# Changing an antibody's contacts with a cyclophilin-like domain

The target is a cyclophilin TM1367-like domain-containing protein from unclassified Euryarchaeota, and the sequence here may be a single domain of it. The binder is an antibody Fv, with positions numbered sequentially along VH and along VL.

Target sequence: MRSEEMAHVRISFRDGPQVTVEIRDEKTASVRALVDKLPFKSKAQTWGDEVYFSVPFHAPREQDSRMEMEVGEVAFWPDGDAIALFFGPTPISEGLAPMAFSPCNILGRVVGNPAVLKQVKPGTPLEVTRA

Starting design: VH: EVQLVQSGPELKKPGASVKVSCKASGYTFTSGLINWVRQAPGQGLEWMGWISAYSGVTTYADDFKGRFVFSLDTSVSTAYLQISSLKAEDTAVYYCERIGRTTNWGQGTLVTVSS VL: DIQVTQSPSSLSASVGDRVTITCITSTDVIREINWYQQKPGKVPKLLISGASTLQPGVPSRFSGSGSGTDFTLTISSLQPEDVATYYCLQASPNLWTFGQGTKVEIK

The predicted pose of the binder on its target:
């Protein structure tokens, strides 16, 4: 596996979509922690137009962490050790753009249409793998 | 400046209904969520649930499913808590709280239920 | 549902004392703990978020610590204006649970 190339991660929801995440080029602590722990399983939760799930790693809050997200962004949530995928407004959004519950570290973006995530239900088992 | 101004105190008899209002200003009301929190006299804070000001979707804590209904009127930037079939134990201060980039509290509304 | 238990229920301390309040959760909540202050006759005020993040404008004598199930709010040197009831709050996106509160008084 070439670690210097643009990394891709696959998230496969049981009886649901498979999404590919293009991981940001910058090797942040969150990116390194994610790649180091692949593959792993989790279960989905939802919060408005956000799917999130627990992960088996922690990383400290990064300098560019933020609550303001764009549709399709994928982030690590340090308060809950979770990855969040944003595909629209959340309950605390100030408009149409997603807003995280608290500041998150940016991991990357969903490739293609993130709206497929709308079909994911709370409790859905999932697996995260190298793509 | 974000402000949440709640309706005035209410004195009700058991079995009646009450509707507490929470009028927002200083931000786009269709953003964030409105949290409802109860505090009985001399007691602690108790989370009741929230309503998304954007979507109108509600979440109620288990103890508040049934007689407690959250709603919105976006045309007047106002959230409401309606309590039906009032009981003496509903006597409390009811707060609304806006959750978004910052948190902001209404001043509280005392509802007294007395025979 | 998650149980959130504070201790002590009340305490009295002298000006300048170090005060600690603990918060125990029934399940692992990672760092999803906020601390609120409610002075008599006032609305609650957020002091600490994410277990340890001090909110803007909050005096540095306040600090929070912990992860998992055990959390602590510390006032390093109690001041007269710190007389209040303090609440820990477990707050996830879909569920919020307050502890019962800790009343802090000056001797």
């Amino acid at each position: 596996m070439r670690s210097e190339e643009m990394a891709h991660v696959r998230i496969s929801f049981r009886d649901g979509p498979q999404v590919t995440v293009e991981i940001r080029d910058e090797k942040t602590a969150s990116v390194r922690a994610l790649v180091d722990k692949l593959p792993f399983k989790s279960k989905a939760q939802t919060w408005g137009d956000e799917v999130y799930f627990s992960v088996p790693f922690h990383a400290p809050r990064e300098q560019d962490s933020r609550m303001e997200m764009e549709v399709g962004e994928v982030a690590f949530w340090p308060d809950g050790d979770a990855i969040a995928l944003f595909f629209g407004p959340t309950p605390i959004s100030e408009g149409l753009a997603p807003m995280a519950f608290s500041p998150c570290n940016i991991l990357g973006r969903v490739v293609g249409n993130p709206a497929v995530l709308k079909q994911v239900k709370p409790g859905t088992p999932l697996e995260v793998t190298r793509a | 400046e974000v402000q949440l101004v709640q309706s005035g105190p209410e004195l009700k008899k058991p079995g009646a209904s009450v509707k507490v209002s929470c009028k927002a200003s200083g931000y786009t009301f269709t953003s964030g969520l409105i949290n409802w929190v109860r505090q009985a006299p001399g007691q602690g804070l108790e989370w009741m649930g929230w309503i998304s000001a954007y979507s109108g979707v509600t979440t109620y804590a288990d103890d508040f499913k049934g007689r407690f209904v959250f709603s919105l009127d976006t045309s007047v930037s106002t959230a409401y808590l309606q309590i039906s079939s009032l009981k003496a134990e509903d006597t409390a201060v009811y707060y609304c709280e806006r959750i978004g980039r910052t948190t902001n509290w209404g001043q509280g509304t005392l509802v007294t239920v007395s025979s | 549902d998650i149980q959130v238990t504070q201790s002590p229920s009340s305490l009295s301390a002298s000006v300048g004392d170090r005060v600690t309040i603990t918060c125990i959760t029934s399940t692992d909540v990672i760092r999803e703990i906020n601390w609120y202050q409610q002075k008599p006759g006032k609305v609650p005020k957020l002091l600490i978020s994410g277990a340890s993040t001090l909110q803007p404008g909050v005096p540095s004598r306040f600090s929070g610590s912990g992860s998992g199930t055990d959390f602590t709010l510390t006032i390093s040197s109690l001041q007269p204006e710190d007389v209040a009831t303090y609440y820990c709050l477990q707050a996830s996106p879909n569920l919020w649970t307050f502890g019962q509160g800790t009343k802090v008084e000056i001797k």

The site consists mostly of loops, with some strand residues. In the starting model, VL meets the target's aromatic W47, Y52, W77 and F101, along with H58 and the acidic stretch from D79 to D81. VH lies along the target loop from P89 to L96 and pairs arginines with target E68 and E94. All structures and shifts in binding here come from computation, not measurement.

## Variant 1: R to G at VL position 31

Changing R to G at position 31, in CDR-L1, gives a far poorer predicted binder than the starting design.

The arginine forms a salt bridge with target D81 and hydrogen bonds with H58 and the P78 backbone, while its own backbone pairs with that of D79. Glycine only grazes target W77, D79 and G80. The pose shifts, and VL I30 leaves target D79 and D81 for W77. A long, positive side chain probably helps anchor the antibody on this acidic stretch.

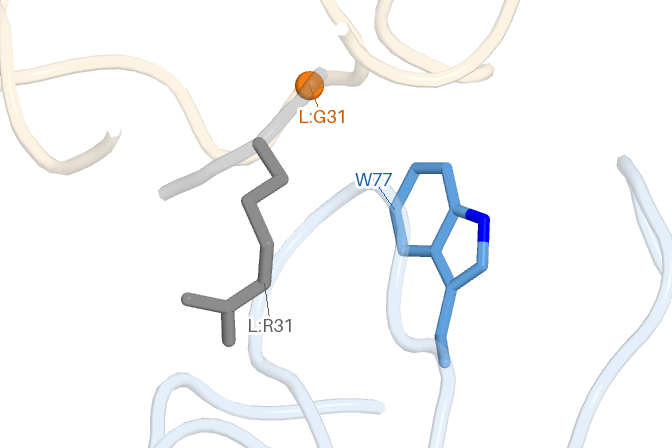
R to G at VL position 31 near target W77, with the old binder laid onto the new pose (old side chain gray, new orange, target blue). Only one of the repeated predictions is pictured each time, with dashes for its possible hydrogen bonds; some don't hold up in repeat predictions, and the text doesn't count them.

## Variant 2: L to D at VH position 33, W to I at VH position 50

With L to D at position 33 and W to I at position 50, the antibody is predicted to bind far more weakly than the starting design.

VH L33, in CDR-H1, rests against target P91 and I92, while VH W50, in CDR-H2, just brushes target W47. The variant cannot be placed reliably, so its contacts are unknown. Burying a charged aspartate against nonpolar residues is plausibly costly, but losing the bulky tryptophan may also matter.

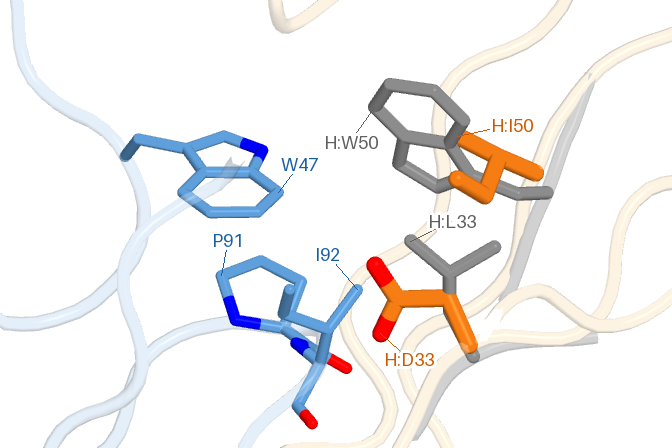
L to D at VH position 33 and W to I at VH position 50, laid onto the earlier pose near target W47, P91 and I92.

## Variant 3: G to L at VH position 32, E to L at VL position 32

Combining G to L at VH position 32 with E to L at VL position 32 is computed to be strongly unfavorable.

In the starting design, VH G32 makes a backbone hydrogen bond with target S93, and VL E32 lies against target W77 and G80. No dependable model of the new complex emerges. CDR-H1 may need glycine's small size or flexibility, though neither change is tested alone.

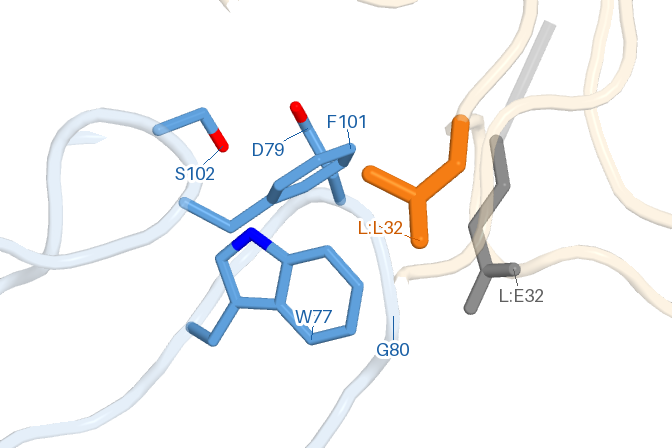
E to L at VL position 32, laid onto the earlier pose near target W77, D79, G80 and F101.

## Variant 4: G to T at VH position 32, Y to T at VH position 54

G to T at position 32 and Y to T at position 54 make a much poorer predicted binder, leaving the start as the best design so far.

Besides replacing the glycine next to target S93, this removes a CDR-H2 ring that leans on target P89 and L96. The variant's placement is uncertain. Branched threonine could strain CDR-H1, fall short of the surface tyrosine covers, or both.

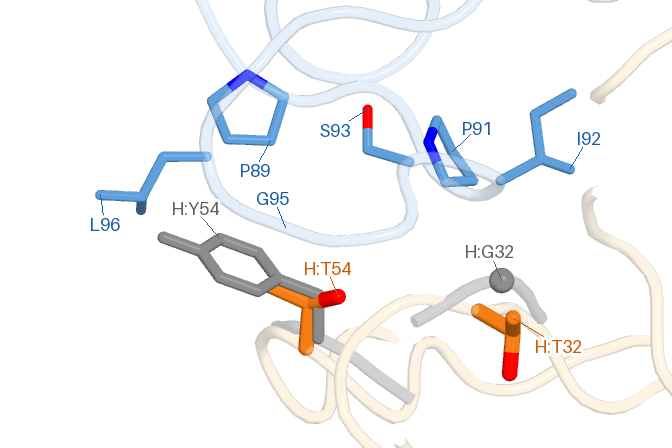
G to T at VH position 32 and Y to T at VH position 54, laid onto the earlier pose near target P89, S93 and L96.

## Variant 5: W to M at VL position 96

Changing W to M at position 96, in CDR-L3, gives a better predicted binder, which becomes the best design so far.

Both side chains sit against target F101, so the contacts alone do not explain the gain. Flexible methionine may fit the phenyl ring more comfortably than rigid tryptophan while keeping the contact nonpolar.

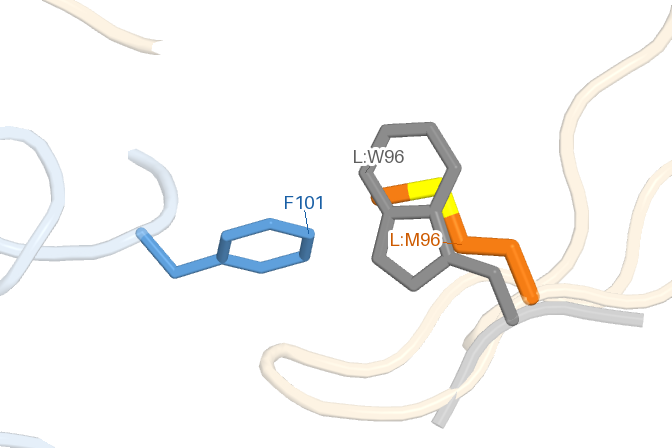
W to M at VL position 96, beside target F101.

## Variant 6: Y to L at VH position 54, E to M at VL position 32

With Y to L at VH position 54 and E to M at VL position 32, the antibody is predicted to bind more tightly than variant 5. Both changes are carried forward.

In variant 5, the tyrosine touches target P89 and G95, whereas leucine meets S93 and G95. The methionine keeps glutamate's contact with target W77 and trades G80 for D79. Removing a negative charge beside an acidic loop, and offering W77 a nonpolar neighbor, could both help, but the credit cannot be divided between the changes.

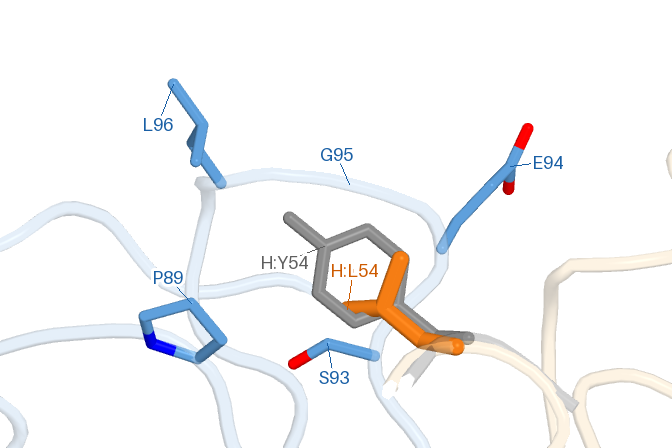
Y to L at VH position 54, near target P89, S93 and G95.

## Variant 7: A to R at VL position 91, P to M at VL position 93

Relative to variant 6, A to R at position 91 with P to M at position 93 is computed to be highly unfavorable.

VL A91 only skims target F101, while VL P93 nestles among target W47, W77 and F101. The new arrangement is too uncertain to interpret. Longer side chains may crowd this aromatic cluster, and losing proline may loosen CDR-L3.

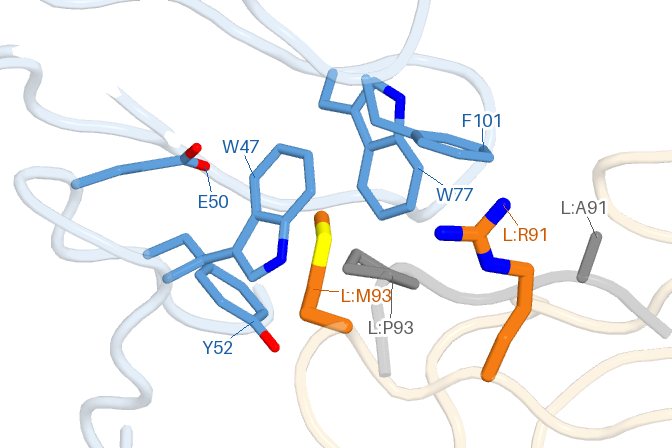
A to R at VL position 91 and P to M at VL position 93, near target W47, Y52, W77 and F101.

## Variant 8: R to Y at VH position 101

R to Y at position 101, in CDR-H3, yields a far poorer predicted binder than the best design so far.

The arginine forms salt bridges with target E68 and E94. With tyrosine, the antibody adopts a different pose, in which this residue contacts target R61 and hydrogen bonds to it through its own backbone. A neutral ring cannot replace the charge pairing, which likely helps hold the original orientation.

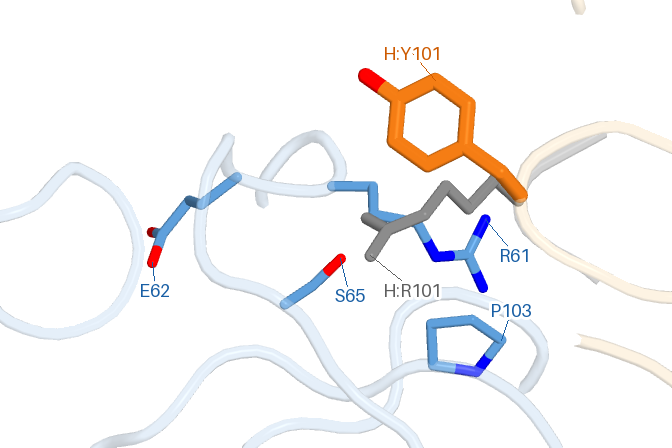
R to Y at VH position 101 near target R61, E62 and S65, with the old binder laid onto the new pose.

## Variant 9: A to P at VH position 53

After A to P at position 53, the antibody is predicted to bind more weakly than variant 6.

Alanine lightly touches target P91, and proline makes no lasting contact. Nearby, VH L54 moves from target S93 and G95 to P89, while VL N94 swaps its hydrogen bond with target W47 for one to the T46 backbone. Proline's restricted backbone may reshape CDR-H2 and disturb the wider fit.

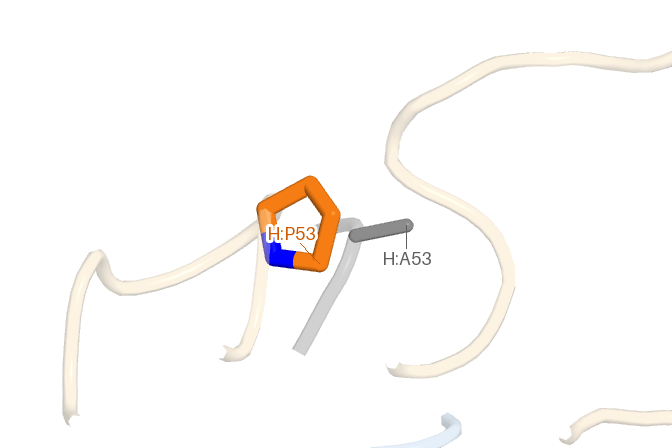
A to P at VH position 53, with no target residue near enough to draw.

## Variant 10: T to H at VH position 28, M to P at VL position 96

T to H at VH position 28, together with M to P at VL position 96, gives a much poorer predicted binder than variant 6.

Neither residue at VH position 28 steadily engages the target. Proline gives up methionine's contact with target F101. VL M32 also loses target D79, and VL N94 loses its hydrogen bond to target W47. These losses point toward the proline, although its effect is not isolated.

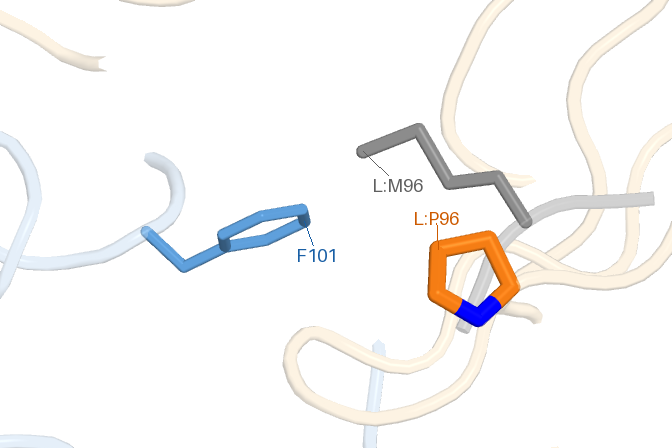
M to P at VL position 96, near target F101.

## Variant 11: L to I at VH position 54, P to F at VL position 93

Far weaker binding than in variant 6 is predicted for L to I at VH position 54 with P to F at VL position 93.

The leucine lies along target S93 and G95, and the proline against target W47, W77 and F101. Their replacements cannot be located with confidence. Phenylalanine might seem suited to aromatic neighbors, but it is bulkier and lacks proline's backbone constraint. Isoleucine's different branching may contribute too.

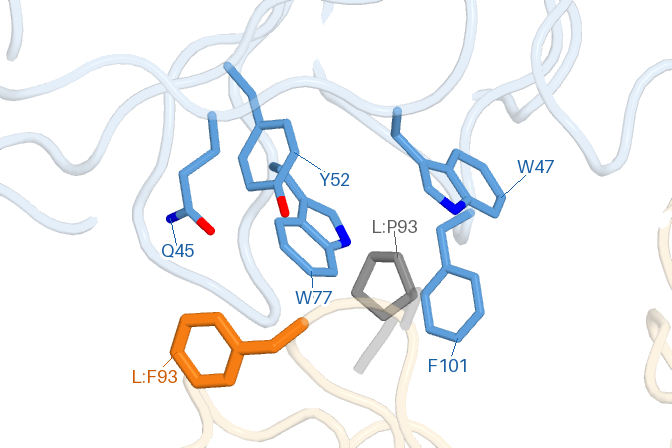
P to F at VL position 93, laid onto the earlier pose near target W47, Y52, W77 and F101.

## Variant 12: S to M at VH position 31, I to Q at VL position 30

Combining S to M at VH position 31 with I to Q at VL position 30 is computed to be favorable, and this replaces variant 6 as the best design so far.

The serine touches target E94, but methionine finds no steady partner. Glutamine keeps isoleucine's contacts with target G80 and D81 and drops D79. Hydrogen bonds from VH G32 to the target I92 backbone and from VL R31 to the target P78 backbone also disappear. Such losses do not explain the gain, though polar glutamine may suit the acidic loop better.

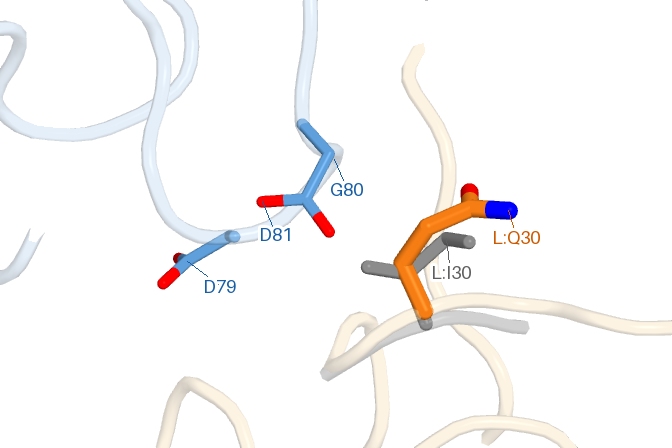
I to Q at VL position 30, near target D79, G80 and D81.

## Variant 13: S to K at VH position 52

Changing S to K at position 52 produces a far poorer predicted binder than variant 12.

Serine sits against target P91 and hydrogen bonds to its backbone. Lysine keeps the contact without the bond. VH W50 loses target P91, and VH M31 takes over from VH L54 at target S93 and G95. This spot seems to suit a short hydrogen bond donor, with lysine displacing its neighbors.

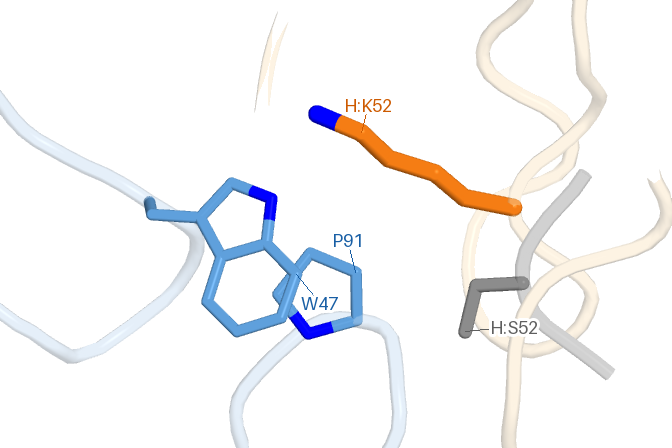
S to K at VH position 52, near target W47 and P91.

## Variant 14: S to N at VL position 92, P to S at VL position 93

With S to N at position 92 and P to S at position 93, the antibody is predicted to bind much more weakly than variant 12.

VL S92 has only a glancing contact with target F101, while VL P93 fits against the aromatic cluster. Modelling gives no trustworthy placement for the variant. Serine offers neither proline's nonpolar ring nor its rigidity. Every replacement of this proline fares badly, which suggests its shape matters, but each comes with a second change.

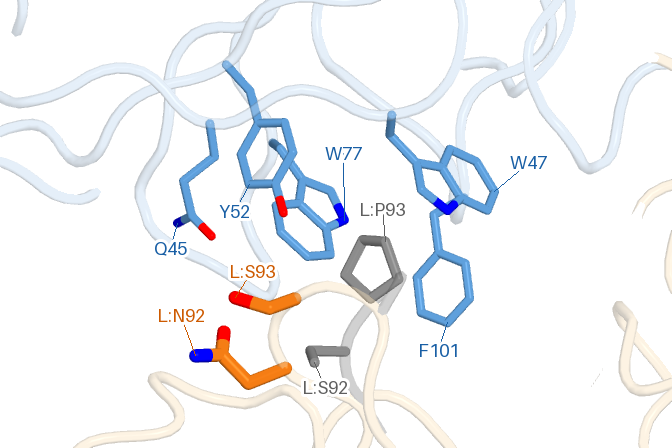
S to N at VL position 92 and P to S at VL position 93, laid onto the earlier pose near target W47, W77 and F101.

## The final design

Variant 12 is the best overall and a far better predicted binder than the start. In VH it carries S to M at position 31 and Y to L at position 54. In VL it carries I to Q at position 30, E to M at position 32 and W to M at position 96.

Final sequence: VH: EVQLVQSGPELKKPGASVKVSCKASGYTFTMGLINWVRQAPGQGLEWMGWISALSGVTTYADDFKGRFVFSLDTSVSTAYLQISSLKAEDTAVYYCERIGRTTNWGQGTLVTVSS VL: DIQVTQSPSSLSASVGDRVTITCITSTDVQRMINWYQQKPGKVPKLLISGASTLQPGVPSRFSGSGSGTDFTLTISSLQPEDVATYYCLQASPNLMTFGQGTKVEIK

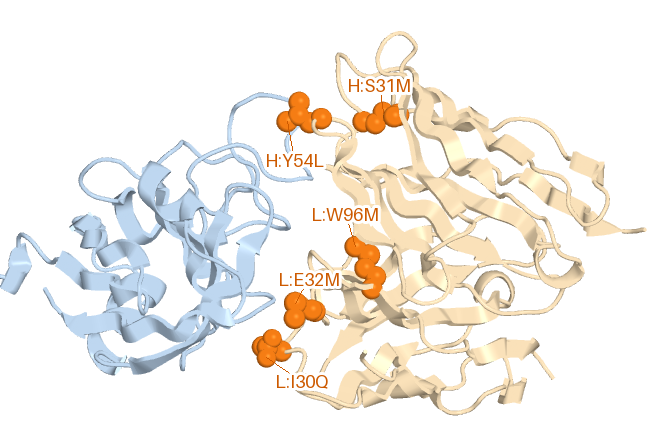
The final complex, with the target pale blue, the binder pale orange and side chains that differ from the start as orange spheres.

## What this target wants

The predictions favor arginines facing the target's acids: VL R31 at D81, VH R101 at E68 and E94, and VH R98, never varied, at E94. At the aromatic cluster, they favor compact VL P93 and flexible, nonpolar VL M96. Around target P91, they favor the small hydrogen bond donor VH S52, with hydrophobic VH L33 and W50 alongside.

Paired changes lend less direct support to glycine at VH position 32, leucine at VH position 54, and uncharged VL Q30 and M32 beside the acidic loop. The predictions argue against removing the tested arginines, putting a long side chain at VH position 52, replacing VL P93, or introducing proline at VH position 53 or VL position 96.